Scientist: The target is a YCII-related domain-containing protein from Micrococcales, possibly just one domain of it, and the binder is a nanobody. Both are numbered sequentially, without an antibody numbering scheme.

Target: MAQEYVVLLHGDERVWAEAEEAARATAYAAHGRFVEQCEERGHTITGGAELAPAGTSLLVRVPEVGGAPVVTDGPFLETVEQLGGYYQVRTDDVHDLARLVAGLLLGPEDGTVEIRPVVTEGETEAAGADVAARATADA

Starting nanobody: EVQLVESGGGLVQTGGSLRLSCTASGSISNFLYIGWYRQVPGTQYELVAGIIPMGFIKYEDSVKGRFTISRDNAKNTLYLQMNSLKPEDTGMYYCAGKEFSEKEMSWGQGTQVTVSS

Structure prediction before any mutation:
């Protein structure tokens, strides 16, 4: 049965910003090959986008229960790697998807890709309102 | 089901310019990839220019430097600016792409481009 995953593309924004045009073009071409390979191997891409730099994001929190929201600029974490893009992919072979994702890491940007399953309707032991039921599903 | 409608084709002299437009019935942002294809007399379609959301733009070698693909998400429109046109650019031009989650390409009806010598 096919399951939905989010493919989270983390990378060093400074390395990306400082890369030569040819190196960025190579990275973008790897995404073109990834899309083609997904089509060929039965991985259905259901969404995706390149994201603007993390510093352009808005961070929203409510520090006190019932209190006023506080809005500040990103990034969320002061880390070397920041989220730069994502795909949503439906597949019945996440390990094959992982092999294709490795092709995205051969570019100039030194990054990490995280593939995380989406919680879906109908799972008996998956995430939900009950923390205890969730804990037993992880066993 | 998304519909793609092309416009902007016509007759132009060698060295001239045309701007093709493709309007989608749904959001242009829903496409995994979208681009312009052309059919030279015969049966083969060739990709002229294409774009994916992750920023990859691909041009067929013979049009690089002369054609520019772009999009306006607010207007749900894909454009092809064609400069320095040559007689060999003559053909039927199609807007086509594949939406996220879909297995099949969506194709427009085509717009004719004729470059006279």

Where is the site?

Colleague: It spans a helical face of the target, from Y28 to E39, and strands that include T44 to E50 and Y87. All structures and binding effects here are computed, not measured.

The nanobody's CDR1 places L32 against target V35 and I45, while Y33 hydrogen-bonds to E39. In CDR2, I52, M54 and F56 cover the helix, with M54 also reaching the strands. In CDR3, K98 forms a salt bridge with E39, F100 lies along I45 to G48, and S101 makes a backbone hydrogen bond with I45.

Scientist: With that as the baseline, what does I52→Y do?

Colleague: Predicted affinity is higher, so this candidate becomes the baseline. Isoleucine touched target H31, whereas tyrosine only grazes G32 and E36. However, binder P53 now meets target V35 and Y87, and binder M54 reaches L9. The benefit may come from how CDR2 settles.

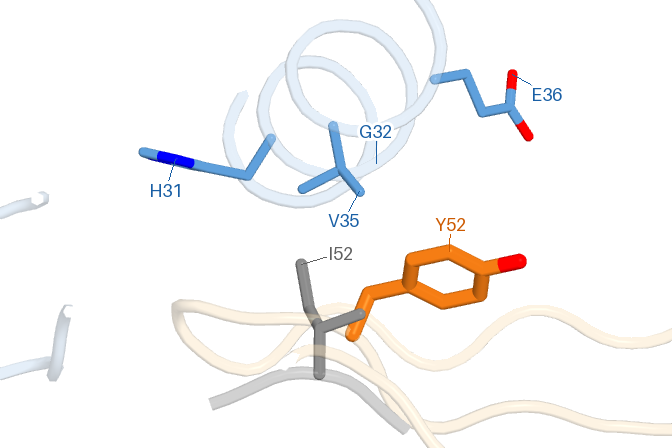
I52→Y near target H31, G32, V35 and E36, with the old side chain gray, the new one orange and target residues blue. Dashes in these pictures mark polar contacts in a single prediction; the text follows the consensus of the predictions, so the two can differ.

Scientist: What about K58→N/S101→T?

Colleague: That pair gives lower predicted affinity. Neutral asparagine gives up the salt bridge that K58, in CDR2, makes with target E36. Threonine still touches T46 but loses the backbone bond to I45, and binder K98 loses its packing against E39. Either edit could be responsible.

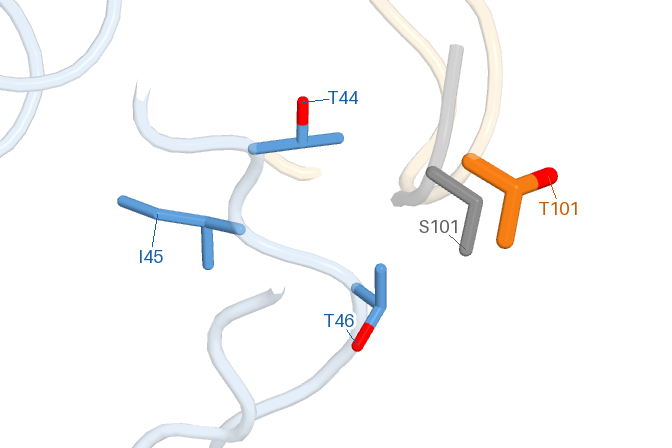
S101→T beside target T44, I45 and T46.

Scientist: And F100→H?

Colleague: Predicted affinity is much lower, and the nanobody can't be placed reliably. Phenylalanine covered target I45 to G48, where glycines leave a flat surface. Smaller, more polar histidine probably suits it poorly.

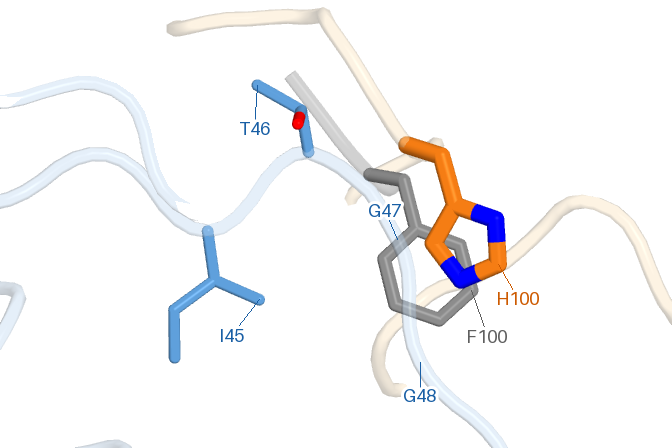
F100→H with target I45, T46, G47 and G48.

Scientist: How does Y33→D/S101→R fare?

Colleague: It is far lower in predicted affinity, again with an uncertain binding position. Aspartate would put negative charge near target E39, where tyrosine made a hydrogen bond and also touched V35. Arginine adds bulk where serine lay against the strand. Their effects can't be separated.

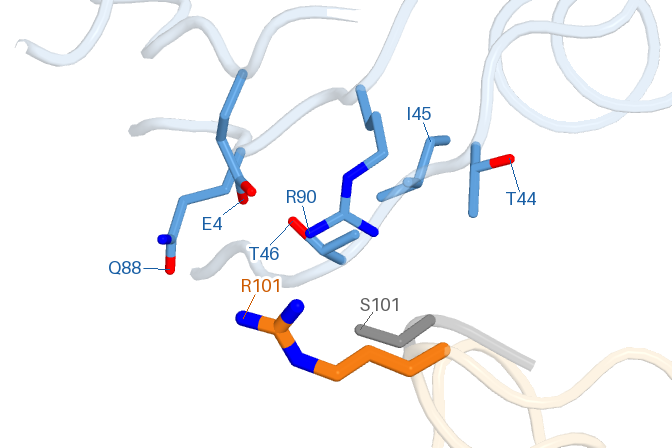
S101→R near target T44, I45, T46, Q88 and R90.

Scientist: What happens with S101→G?

Colleague: Predicted affinity is higher, and G101 joins Y52 in the baseline. The backbone bond to target I45 needs no side chain and survives, while the T46 contact goes. The contacts don't explain the gain, though glycine's flexibility may ease that backbone pairing.

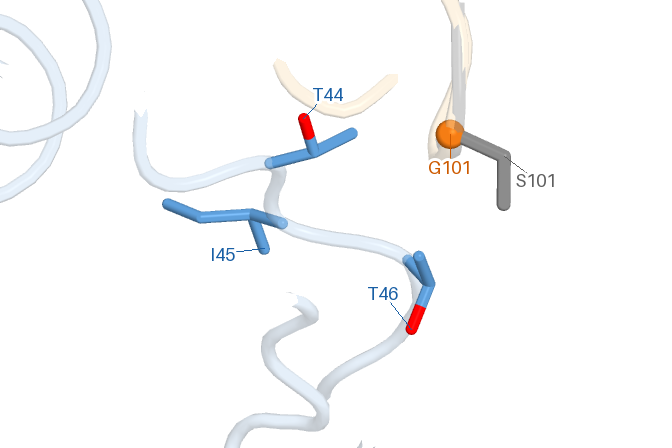
S101→G alongside target T44, I45 and T46.

Scientist: In CDR1, how about L32→M/Y33→W?

Colleague: Together they make predicted affinity much lower. Methionine keeps leucine's contacts with target V35 and I45, but tryptophan loses tyrosine's hold on V35 and E39, hydrogen bond included. That points toward the bulkier ring, although neither edit is isolated.

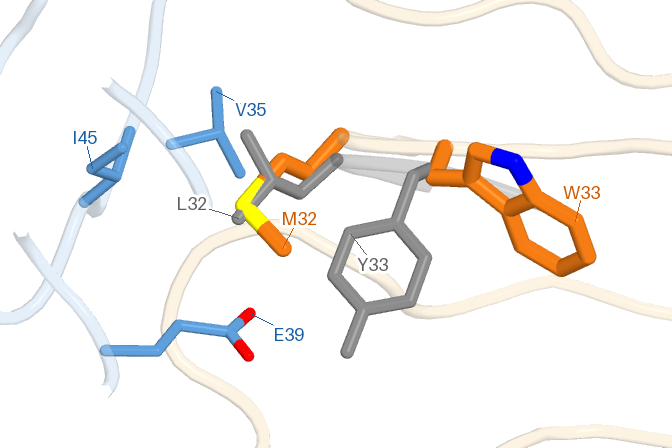
L32→M/Y33→W with target V35, E39 and I45.

Scientist: And L32→T?

Colleague: Predicted affinity is lower. Threonine reaches target I45 but not V35, which also loses binder Y33 while gaining Y52. A short, polar side chain seems less able to span this hydrophobic patch.

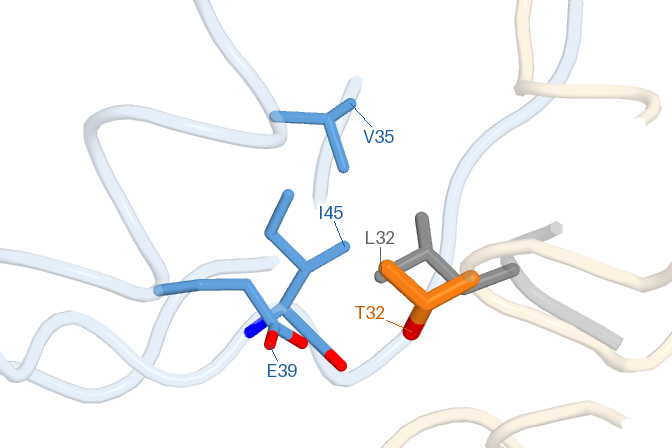
L32→T near target V35, E39 and I45.

Scientist: In CDR2, what does M54→T do?

Colleague: It leaves predicted affinity far lower. Methionine reached between helix and strands to target L9, H31, A49, E50 and Y87. Threonine touches only Y28, and binder Y52 picks up target G32. Threonine is probably too short and polar to fill the pocket.

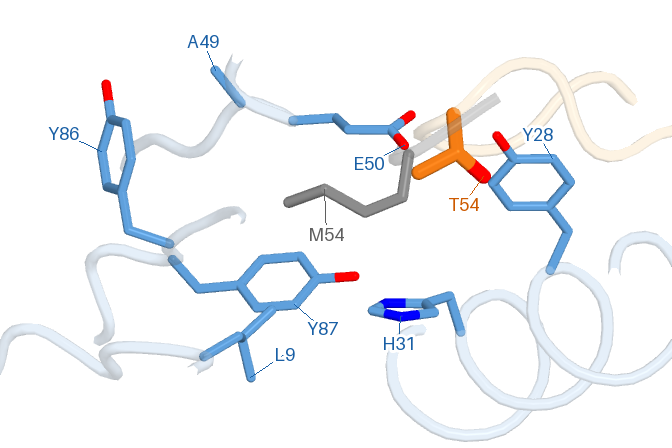
M54→T amid target L9, Y28, H31, A49, E50 and Y87.

Scientist: What comes of F56→L/K58→R?

Colleague: Lower predicted affinity. Arginine preserves the salt bridge to target E36, but leucine retains only Y28 from phenylalanine's footprint on Y28, A29 and G32. Reduced coverage of the helix is a plausible cause, though arginine may contribute.

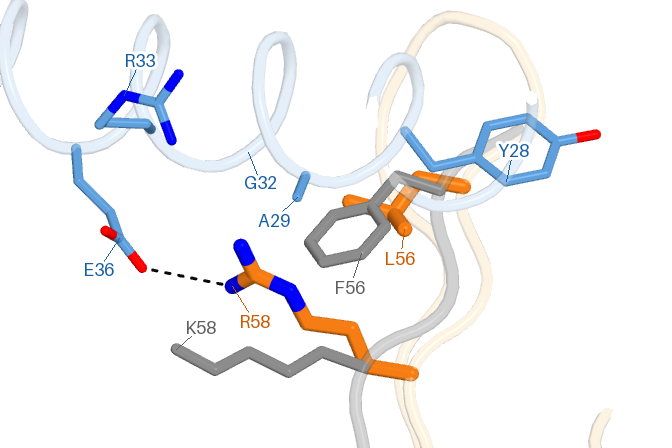
F56→L/K58→R facing target Y28, A29, G32 and E36.

Scientist: How does M54→I compare with the baseline?

Colleague: Its predicted affinity is lower. Isoleucine keeps target H31, A49, E50 and Y87 but misses L9, and target V35 trades binder Y33 for Y52. In this loop, the shorter, branched chain may fit less well than methionine.

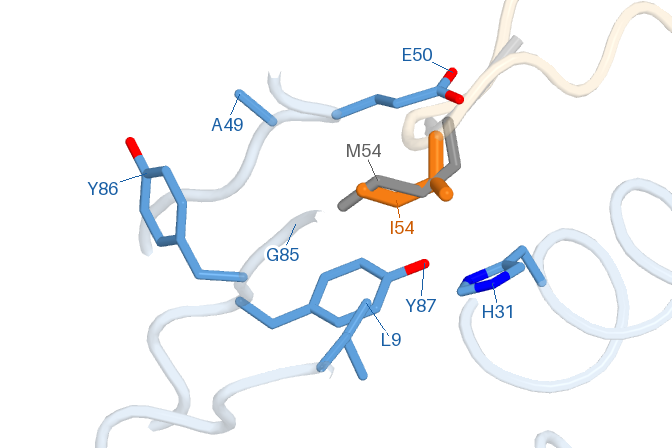
M54→I with target L9, H31, A49, E50 and Y87.

Scientist: What about F56→M?

Colleague: With methionine there, predicted affinity is lower. It holds target Y28 and A29 but loses G32. A flat ring can lie close over a helix glycine, which a flexible chain may do less well.

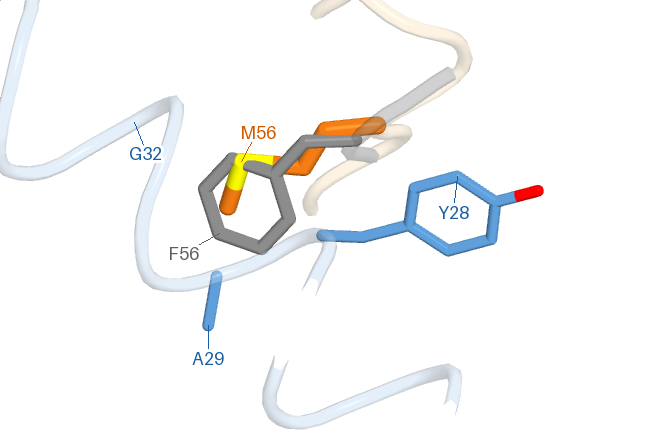
F56→M beside target Y28, A29 and G32.

Scientist: And F56→Q?

Colleague: Predicted affinity is much lower. Only target Y28 remains in contact, as with leucine, so the larger penalty may reflect a polar amide on a surface suited to nonpolar contact.

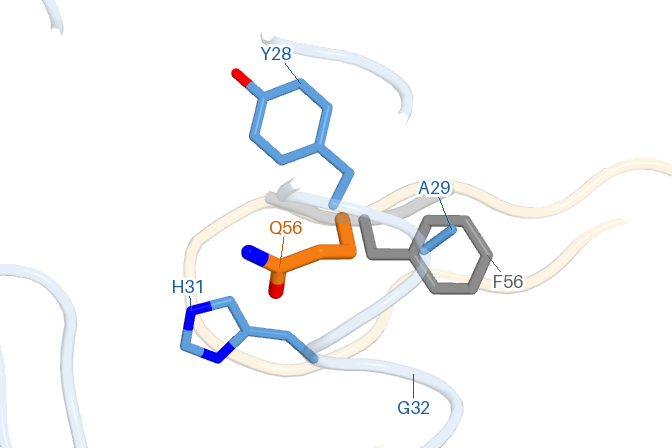
F56→Q near target Y28, A29, H31 and G32.

Scientist: What does L32→G do?

Colleague: This candidate has lower predicted affinity. Glycine abandons target V35 and I45, and neighbouring Y33 loses V35 and E39. Binder Y52 gains V35 and a hydrogen bond to E36, and M54 gains Y86, apparently without compensating. Leucine may also help position Y33.

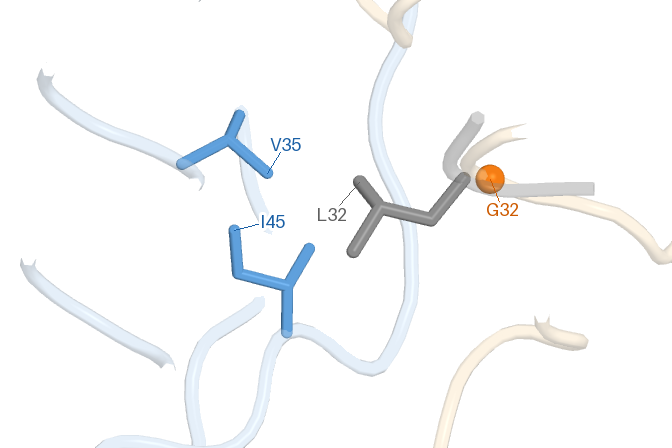
L32→G with target V35 and I45.

Scientist: How about Y33→F/K58→R?

Colleague: Predicted affinity comes out lower. Phenylalanine lacks the hydroxyl that bonded to target E39 and makes no lasting contact. Arginine keeps the E36 salt bridge, while binder Y52 gains target G32, V35 and a hydrogen bond to E36. The missing hydroxyl is a likely cause, but arginine isn't ruled out.

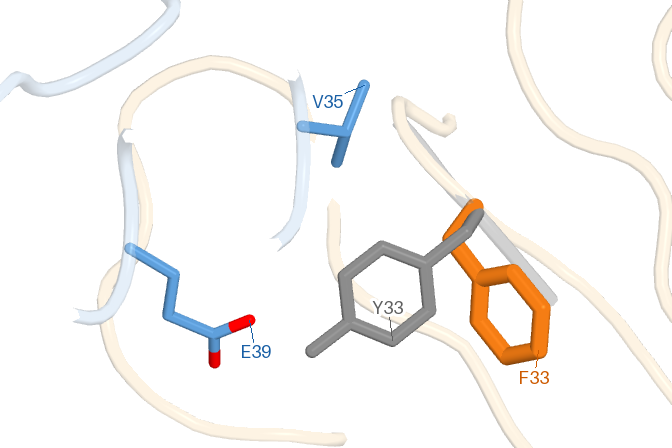
Y33→F beside target V35 and E39.

Scientist: And P53→V/M54→I?

Colleague: Predicted affinity is higher, and both edits enter the baseline. Valine touches target G48, where proline met V35 and Y87. Isoleucine loses L9 but adds Y28, keeping the rest of the pocket. Binder Y52 gains V35 and hydrogen-bonds to E36. Since M54→I alone was unfavourable, valine makes the difference in this pair, perhaps by letting the loop reshape. Its effect without isoleucine is unknown.

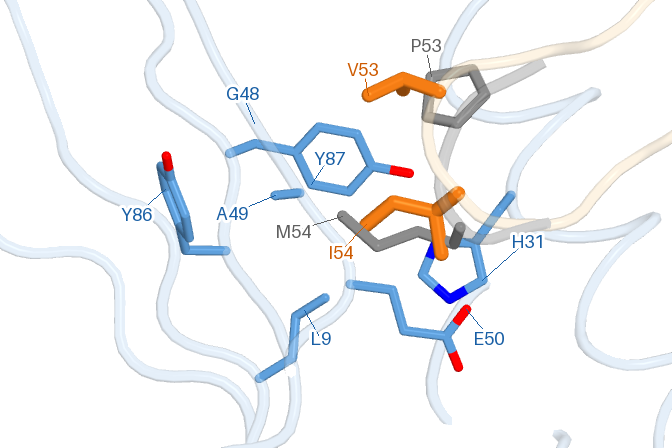
P53→V/M54→I among target L9, H31, G48, A49, E50 and Y87.

Scientist: What does L32→I change?

Colleague: Predicted affinity is about the same, so the baseline keeps leucine. Similar in size and equally nonpolar, isoleucine also spans target V35 and I45. Binder V53 gains Y87, while I54 loses E50.

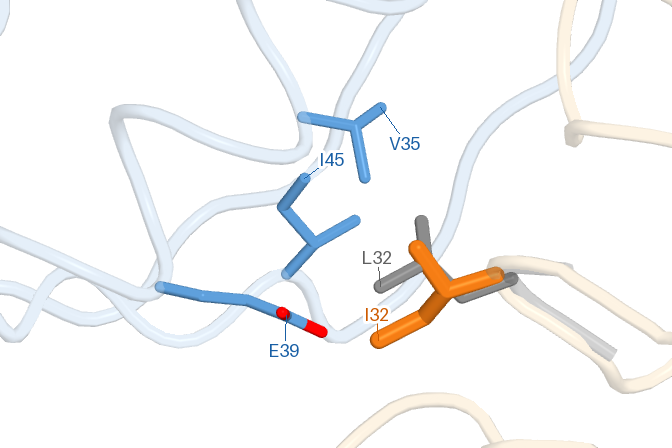
L32→I near target V35, E39 and I45.

Scientist: And F100→N?

Colleague: Asparagine makes predicted affinity far lower. It touches target T46 and G47 but loses I45 and G48. Binder Y33 also loses V35, and I54 loses E50. As with histidine, a smaller polar group seems a poor substitute for the phenyl ring.

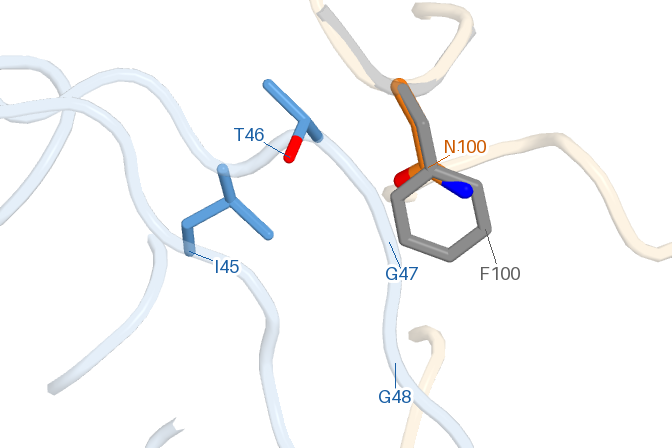
F100→N along target I45, T46, G47 and G48.

Scientist: Which design is best overall?

Colleague: The one carrying I52→Y/P53→V/M54→I/S101→G. Its predicted affinity is much higher than the starting nanobody's, and its interface is modelled with confidence.

Final nanobody: EVQLVESGGGLVQTGGSLRLSCTASGSISNFLYIGWYRQVPGTQYELVAGIYVIGFIKYEDSVKGRFTISRDNAKNTLYLQMNSLKPEDTGMYYCAGKEFGEKEMSWGQGTQVTVSS

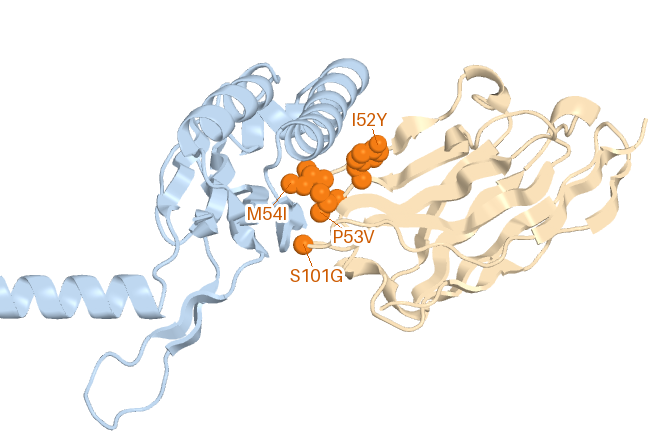
The final complex, with the target pale blue, the binder pale orange and side chains that differ from the start as orange spheres.

Scientist: So what does this target want from a binder?

Colleague: The predictions favour phenylalanine at binder positions 56 and 100, over the glycine-bearing surfaces of the helix and strand. Position 32 suits leucine or isoleucine against target V35 and I45. Position 54 needs a sizeable nonpolar side chain near target H31 and Y87, with isoleucine favoured when valine precedes it. Glycine is preferred at 101, keeping the backbone bond to target I45.

The best design meets target E36 with Y52 and K58, and target E39 with Y33 and K98, giving each glutamate a hydrogen bond and a salt bridge. The predictions argue against polar replacements at 54, 56 and 100, and against shrinking 32. Replacing Y33 or K58 also looks unfavourable, though that evidence comes only from paired edits.